# Fitting a nanobody to dihydrofolate reductase

How does a binder meet a surface where aromatic rings, acidic side chains and exposed backbone lie side by side? Covering a ring can be favorable, but covering a polar group costs energy unless something replaces the water it loses. That was the problem posed by this site on an alphaproteobacterial dihydrofolate reductase.

The target sequence: MPLFRAYMAVSADGYIARTDGSVDWLHDYDPVDFGYNDFYAGLGHIVMGRASYEQARGFGPDWHYAGKPCTVVTSQALSDLPAGVRTHPADFAALAQDLRQTTQGDVWLFGGAQLWAGFLSAGAVDRFELYVIPTLLGQGMPLLPKSQDVRLALHESETLTRGVMKLVYNVV

The starting nanobody: EVQLVESGGGLVQAGGSLRLSCAASGSISNIKAEGWYRQAPGKQRVVVASIIYPVIKFYSNSVKGRFTISRDNAKNTVYLQMNSLKPEDTAVYYCWLSLKGEPPYWGQGTQVTVSS

Structure prediction before any mutation:
Amino acid sequence: MPLFRAYMAVSADGYIARTDGSVDWLHDYDPVDFGYNDFYAGLGHIVMGRASYEQARGFGPDWHYAGKPCTVVTSQALSDLPAGVRTHPADFAALAQDLRQTTQGDVWLFGGAQLWAGFLSAGAVDRFELYVIPTLLGQGMPLLPKSQDVRLALHESETLTRGVMKLVYNVV
Amino acid sequence: EVQLVESGGGLVQAGGSLRLSCAASGSISNIKAEGWYRQAPGKQRVVVASIIYPVIKFYSNSVKGRFTISRDNAKNTVYLQMNSLKPEDTAVYYCWLSLKGEPPYWGQGTQVTVSS
Repeated sequence: MPLFRAYMAVSADGYIARTDGSVDWLHDYDPVDFGYNDFYAGLGHIVMGRASYEQARGFGPDWHYAGKPCTVVTSQALSDLPAGVRTHPADFAALAQDLRQTTQGDVWLFGGAQLWAGFLSAGAVDRFELYVIPTLLGQGMPLLPKSQDVRLALHESETLTRGVMKLVYNVV
Repeated sequence: EVQLVESGGGLVQAGGSLRLSCAASGSISNIKAEGWYRQAPGKQRVVVASIIYPVIKFYSNSVKGRFTISRDNAKNTVYLQMNSLKPEDTAVYYCWLSLKGEPPYWGQGTQVTVSS
């Protein structure tokens, strides 16, 4: 059964970015292995919000996620979609049901915040894989602003280099 | 505005190592991603390794475990350490850099030749 997974770095005080959206504070952790190749290899589908899709178009000269089916949640018609990329309206329950039935491998809920909130409201987030960075930002963009309490159960933890903690939580 | 200069290519025996460097100059801000592509004779240019900023590193299956991408931020330089080289790694290697709101920048390429 596919798991719907988040994969992200957070500061020790719970932020994913500075208030202006920058992630410069992650720069010193370049040598740390965040396990991306193995995480990516296990995916059968990627889901993005429209803003995240537009950002991801710049992650290389070519579409980085070629070879993985990708759904962009938007009501807008998008032109020049890469092969394997489709759109879907913001009916998160319907999308989650479809992907649970059809996906071999896990589903990456790429982001952003509205995508996360939509999937959480539909009960369709299974796992948070968090990399806790030993930095206190004091303020910033929270992991999940304006959400109800979400209970988590620890599935796995690992100490990485440079004081980074990998924490994998299942949503209960 | 941004110029990329590769170095470190050359001829090496199979099983050997090379380190490619890509020095960036000009106005460097808001990097989204950077990395290396390669193009073997008669083939399409394909990804080798990339950094999706700030810290996500990706490697193609053909190089995973043998190649390592890294960055020296003080020098604005990205490196590709290539170990356990094989004749099929023979190609022109291009570095690239993507900035927010701009098309990718490319280097001119450096030849790597691996003899059997």

Every structure and binding effect here was predicted by computation, and none was measured. Each candidate was built on and compared with the best design so far, the reference. Mutated residues always belong to the binder, and numbering is sequential along each chain.

## p.Ala33Thr and p.Ile51Val

Ala33, in CDR1, rested against target Phe59, while Ile51, in CDR2, grazed target Asp30. Predicted binding after these mutations was far weaker, and the starting design remained the reference. No reliable pose emerged. Branched threonine may have crowded Phe59, but the two effects could not be separated.

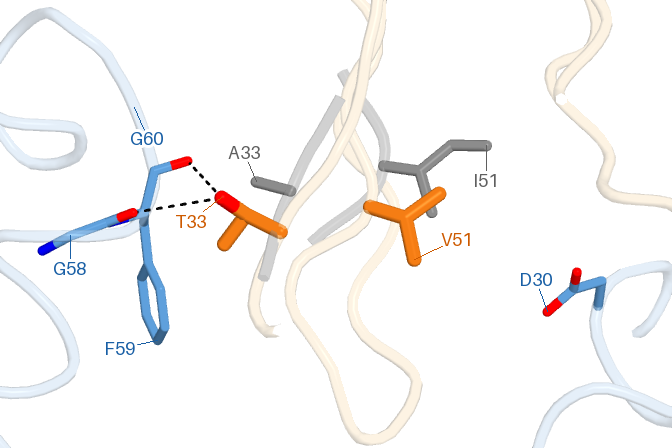
Mutations p.Ala33Thr and p.Ile51Val near target Asp30 and Phe59, with old side chains gray, new ones orange and target residues blue. These views use one predicted model apiece and draw its polar contacts as dashes; the text follows the consensus of the predictions, so the two can differ.

## p.Lys32Met and p.Tyr53Leu

Lys32, in CDR1, touched target Gln55 and Gly58 and hydrogen-bonded to the Gln55 backbone. Tyr53, in CDR2, lay against target His27. Adding this pair was expected to make binding tighter, and the candidate became the reference.

Both new side chains reached target Phe59, with Met32 also touching target Gln55 and Leu53 target Val23. Gathering nonpolar groups around the phenyl ring probably outweighed the lost hydrogen bond.

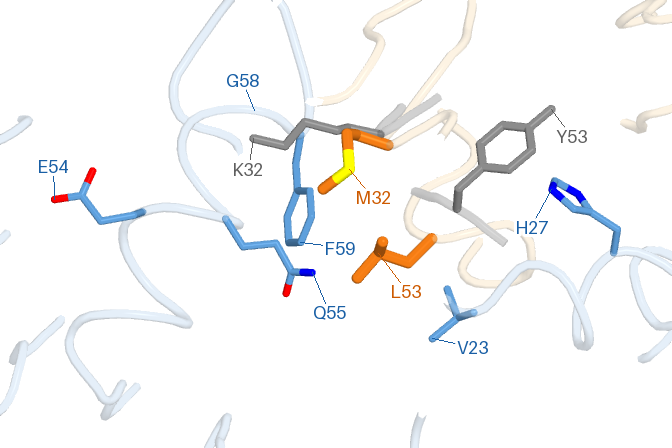
Mutations p.Lys32Met and p.Tyr53Leu with target Val23, His27, Gln55 and Phe59.

## p.Ile52Leu and p.Lys100Ala

Ile52, in CDR2, contacted target Phe59 and His64; Lys100, in CDR3, had no steady partner. Computed affinity decreased, so neither mutation was kept. Leu52 met the same rings, but binder Phe58 left target Tyr40, and binder Tyr59 lost its backbone hydrogen bond to target Asn37. The cost may therefore have been indirect.

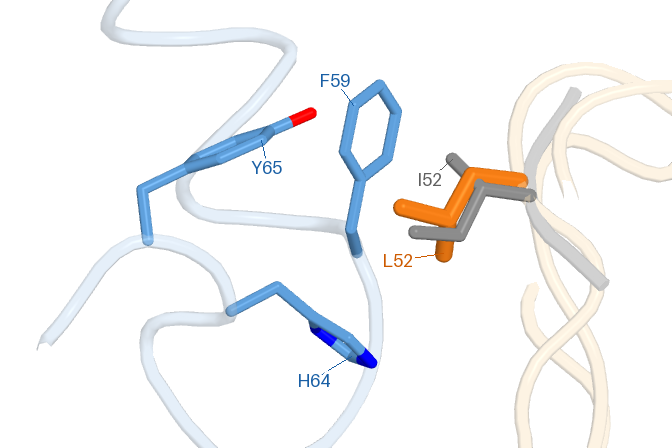
Mutation p.Ile52Leu with target Phe59, His64 and Tyr65.

## p.Met32Phe, p.Val55Leu, p.Tyr59Gln and p.Trp96Met

Met32 touched target Gln55 and Phe59. In CDR2, Val55 met target Leu26, Tyr29 and Phe34, and Tyr59 bonded to target Asn37. Trp96, in CDR3, covered target Phe59 through Pro61. Per the model, binding moved downward, and the reference stood.

The pose shifted. Phe32 kept the same partners and Leu55 reached target Tyr7 and Met8, but Gln59 lost contact and Met96 only brushed target Phe59. Losing the broad tryptophan ring plausibly contributed.

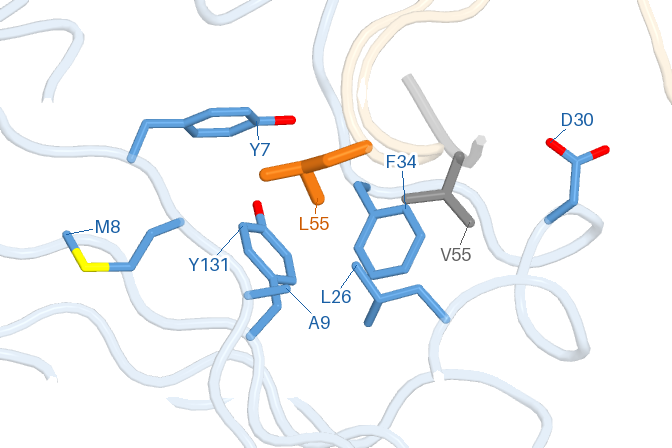
Mutation p.Val55Leu with target Tyr7, Met8, Leu26 and Phe34.

## p.Ala33Val and p.Pro54Met

Ala33 sat against target Phe59, and Pro54, in CDR2, against target Val23, Leu26 and His27. Modelled binding after enlarging both was much weaker, and the candidate was dropped. It could not be placed confidently, perhaps because one or both positions lacked spare room.

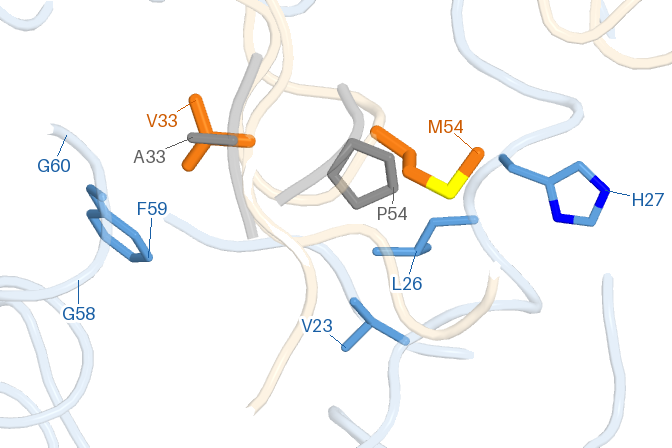
Mutations p.Ala33Val and p.Pro54Met with target Val23, Leu26, His27 and Phe59.

## p.Leu53Ile and p.Ser98Leu

Leu53 bridged target Val23 and Phe59, while Ser98, in CDR3, skimmed target Gly58 and Gly60. Adding these mutations was predicted to weaken binding, so both were discarded.

Ile53 kept both partners and Leu98 reached target Phe59. However, binder Met32 left that ring, and binder Tyr37 lost its hydrogen bond to target Asp62. New packing seemed to have displaced existing contacts.

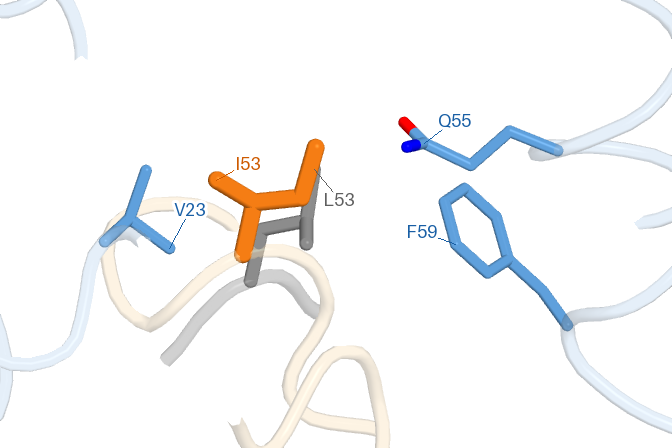
Mutation p.Leu53Ile with target Val23, Gln55 and Phe59.

## p.Leu53Tyr, p.Val55Asp, p.Phe58Tyr and p.Trp96Leu

Leu53 and Trp96 shared target Phe59, Val55 met target Leu26, Tyr29 and Phe34, and Phe58, in CDR2, touched target Tyr36, Tyr40 and His64. Predicted affinity decreased sharply, leaving the reference unchanged. Without a dependable pose, the cause was uncertain, although placing aspartate's charge among nonpolar neighbors was a likely burden.

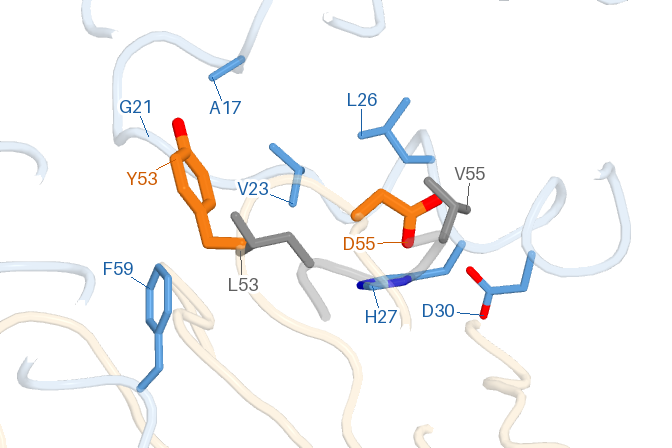
Mutations p.Leu53Tyr and p.Val55Asp with target Val23, Leu26, His27 and Phe59.

## p.Ala33Asn and p.Leu53Tyr

Ala33 and Leu53 both leaned on target Phe59. In the model, binding moved far downward, and the pair was rejected. There was no trustworthy pose. Because the starting design had accommodated Tyr53, suspicion fell mainly on the larger, polar Asn33.

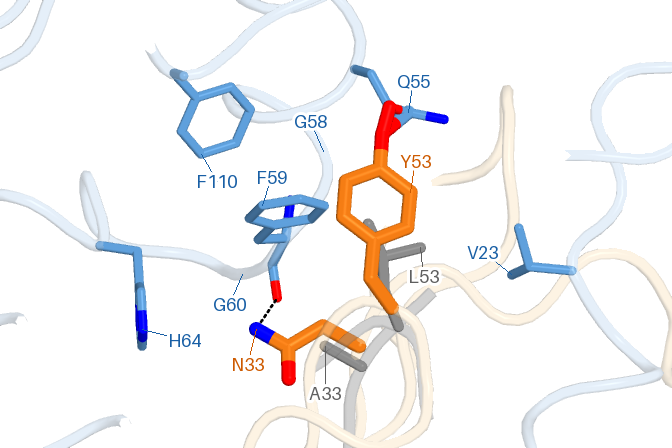
Mutations p.Ala33Asn and p.Leu53Tyr with target Val23, Phe59 and His64.

## p.Met32Phe, p.Leu53Phe, p.Pro54Asn and p.Tyr59Gln

Met32 and Leu53 flanked target Phe59, Pro54 met target Val23, Leu26 and His27, and Tyr59 bonded to target Asn37. Computed binding afterward was far weaker, and nothing was carried forward.

Both phenylalanines touched target Gln55 and Phe59, while Gln59 scarcely reached target Asn37. Asn54 hydrogen-bonded to target His27 but abandoned the two aliphatic partners, possibly a poor trade. The contacts did not fully explain so large a drop.

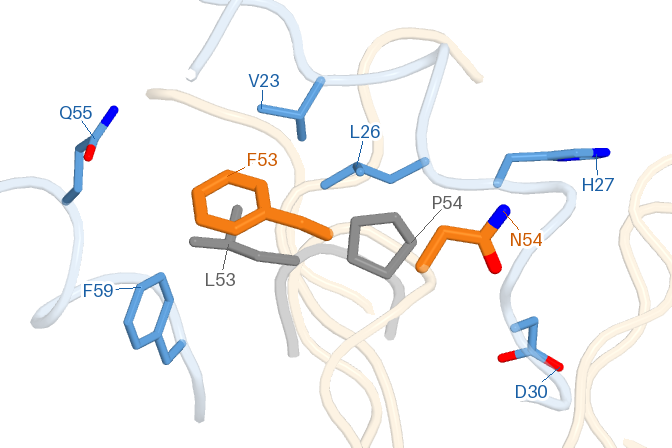
Mutations p.Leu53Phe and p.Pro54Asn with target Val23, Leu26, His27 and Phe59.

## p.Ile31Val, p.Ile52Leu, p.Pro54Ala and p.Phe58Ile

Ile31, in CDR1, had no steady partner. Ile52 touched target Phe59 and His64; Pro54, target Val23, Leu26 and His27; and Phe58, target Tyr36, Tyr40 and His64. Adding these mutations was expected to tighten binding, and all four entered the reference.

Val31 now lay against target His27 and hydrogen-bonded to it through its own backbone. Leu52 kept both partners, while Ala54 gave up target Val23 and Ile58 target Tyr40. In the binder's framework, Arg71 gained target His27 and Asn73 bonded to target Asp28. Smaller side chains may have let the binder settle against this stretch, though no single mutation could be credited.

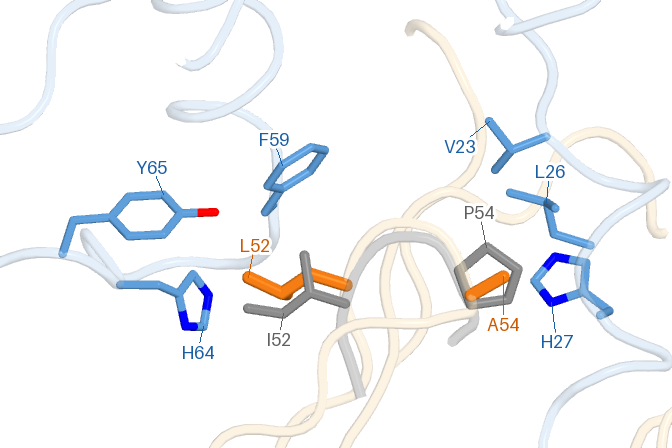
Mutations p.Ile52Leu and p.Pro54Ala with target Leu26, His27, Phe59 and His64.

## p.Pro104Asn

Pro104, in CDR3, now rested on target Gly60. Predicted affinity following this lone mutation increased, and it was kept. Asn104 hydrogen-bonded to the backbone of target Gly58, and binder Ile56 gained target Trp108. An amide can donate a hydrogen bond where proline cannot, which probably helped, even though binder Ser98 lost its bonds to the same loop.

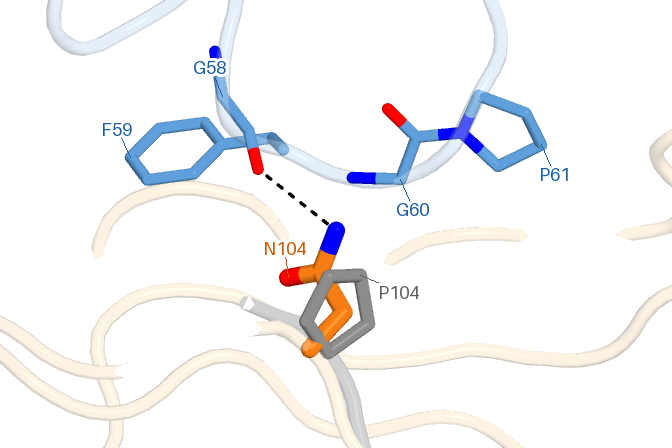
Mutation p.Pro104Asn with target Gly58 through Pro61.

## p.Asn30Ser, p.Leu52Ser, p.Leu53Lys and p.Ile56Leu

Asn30, in CDR1, hydrogen-bonded to target Ser22. In CDR2, both leucines touched target Phe59, and Ile56 met target Tyr36 and Trp108. Per the model, binding moved steeply downward, and the reference held. No convincing pose was found. Replacing the leucines with polar and charged groups probably undid the packing around Phe59.

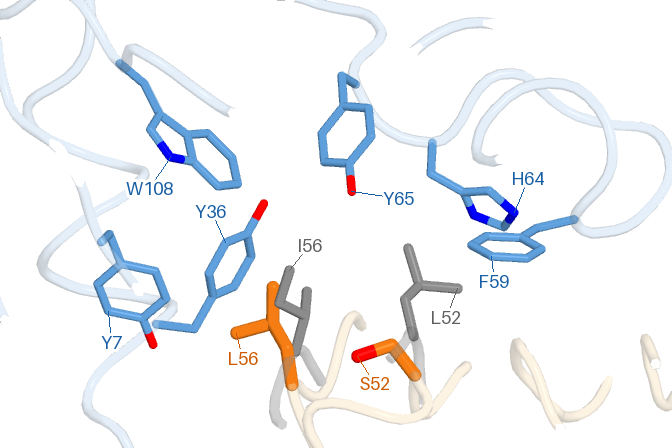
Mutations p.Leu52Ser and p.Ile56Leu, laid onto the reference pose, with target Tyr36, Phe59, His64 and Trp108.

## p.Ser50Met, p.Leu52Asp, p.Leu53Glu and p.Asn104Gln

Ser50, in CDR2, grazed target His64, the leucines contacted target Phe59, and Asn104 bonded to target Gly58. Predicted binding after these mutations was much weaker, and they were set aside. The pose was unresolved, but burying adjacent carboxylates beside a phenyl ring would likely have been costly.

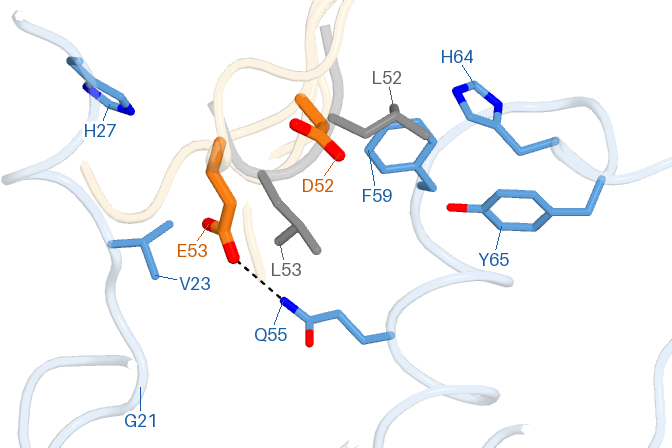
Mutations p.Leu52Asp and p.Leu53Glu with target Val23, Phe59, His64 and Tyr65.

## p.Val55Ile and p.Leu99Pro

Val55 by now touched only target Phe34, and Leu99, in CDR3, had no lasting contact. Adding this pair was predicted to make binding tighter, and the candidate became the reference.

Ile55 kept target Phe34 and reached Tyr7 and Ala9 on a target strand, suggesting that its extra carbon filled available space. Binder Arg45 also gained a hydrogen bond to the backbone of target Pro61. Pro99 had no steady partner, but may have contributed by stiffening CDR3.

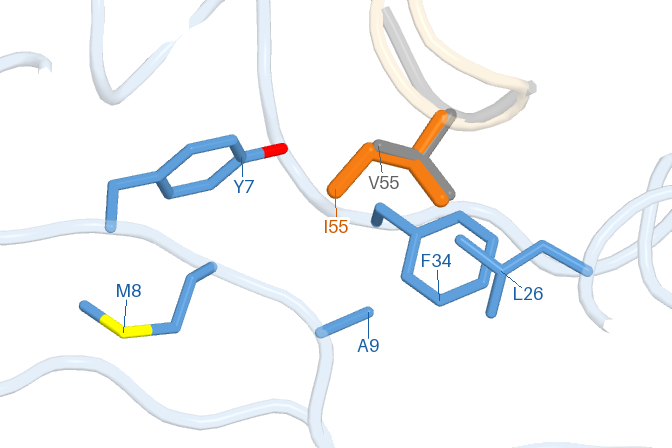
Mutation p.Val55Ile with target Tyr7, Ala9 and Phe34.

## p.Asn30His and p.Met32Leu

Asn30 bonded to target Ser22, while Met32 spanned target Ser22, Val23 and Phe59. Computed affinity decreased, and the pair was not retained.

His30 bonded to both Asp20 and Ser22 of the target, but Leu32 touched only target Gln55 and Phe59, and binder Ile55 lost target Tyr7. The extra hydrogen bond apparently did not repay the loss of methionine's flexible reach.

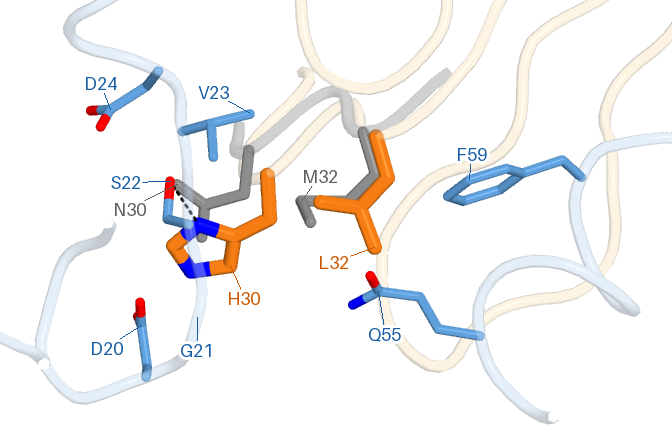
Mutations p.Asn30His and p.Met32Leu with target Asp20, Ser22, Val23 and Phe59.

## p.Ser50Asn, p.Leu52Met, p.Ile56Val and p.Trp96Phe

Ser50 brushed target His64, Leu52 met target His64 and Tyr65, and Ile56 touched target Tyr36 and Trp108. Trp96 covered target Phe59 through Pro61, plus His64. Modelled binding moved downward, so the reference stayed.

Asn50 bonded to the backbone of target Phe59, and Met52 touched that residue too. But Val56 lost target Trp108, and Phe96 kept only target Gly60 and Pro61. Those smaller side chains may have left gaps.

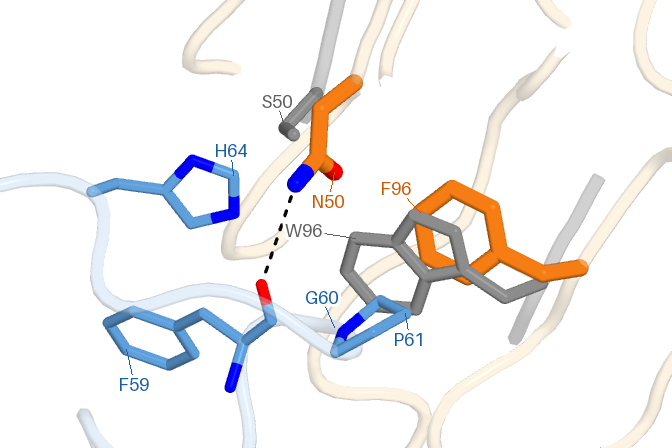
Mutations p.Ser50Asn and p.Trp96Phe with target Phe59, Gly60, Pro61 and His64.

## p.Val31Ile and p.Asn104Ile

Val31 engaged target His27, and Asn104 bonded to the backbone of target Gly58. Predicted binding after these mutations was weaker, and neither was kept. Ile31 preserved its position's contacts, whereas Ile104 exchanged the hydrogen bond for packing against target Gly60 and Pro61. That exchange seemed the likelier cause.

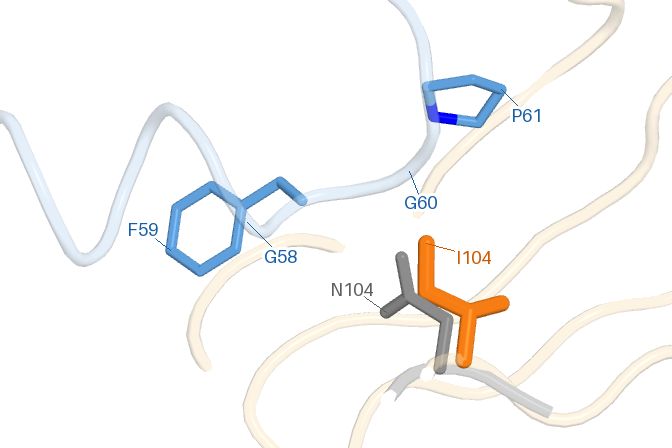
Mutation p.Asn104Ile with target Gly58 through Pro61.

## The resulting design and what the target asked of it

The best design was the candidate that added p.Val55Ile and p.Leu99Pro. It also carried p.Ile31Val, p.Lys32Met, p.Ile52Leu, p.Tyr53Leu, p.Pro54Ala, p.Phe58Ile and p.Pro104Asn. Its predicted binding was far stronger than the starting nanobody's, with a confidently modelled interface.

Its sequence: EVQLVESGGGLVQAGGSLRLSCAASGSISNVMAEGWYRQAPGKQRVVVASILLAIIKIYSNSVKGRFTISRDNAKNTVYLQMNSLKPEDTAVYYCWLSPKGEPNYWGQGTQVTVSS

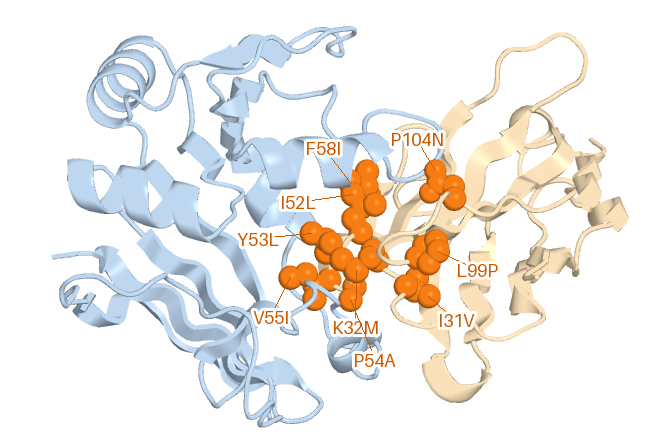
The whole final complex, with the target pale blue, the binder pale orange and side chains that differ from the start as orange spheres.

So what did this target want? The predictions favored nonpolar cover for target Phe59, supplied by the binder's flexible Met32, small Ala33, aliphatic Leu53 and broad Trp96. They also favored aliphatic CDR2 side chains against the other rings: Leu52 at target His64 and Tyr65, Ile55 at target Tyr7 and Phe34, Ile56 at target Tyr36 and Trp108, and Ile58 at target Tyr36. Binder Ala54 stayed compact beside target Leu26.

Around that packing, the favored polar groups had specific partners. Binder Asn104 met the backbone of target Gly58, binder Asn30 met target Ser22, and the backbone of binder Val31 met target His27. Binder Lys57 and Arg45, neither ever mutated, formed salt bridges with target Asp30 and Asp62, respectively.

The predictions argued against enlarging binder positions 33 or 54, putting charge at 52, 53 or 55, or shrinking Trp96. Only p.Pro104Asn was tested alone, so the other preferences were inferred from combinations. On that evidence, a new hydrogen bond was favored when the nonpolar packing largely survived alongside it.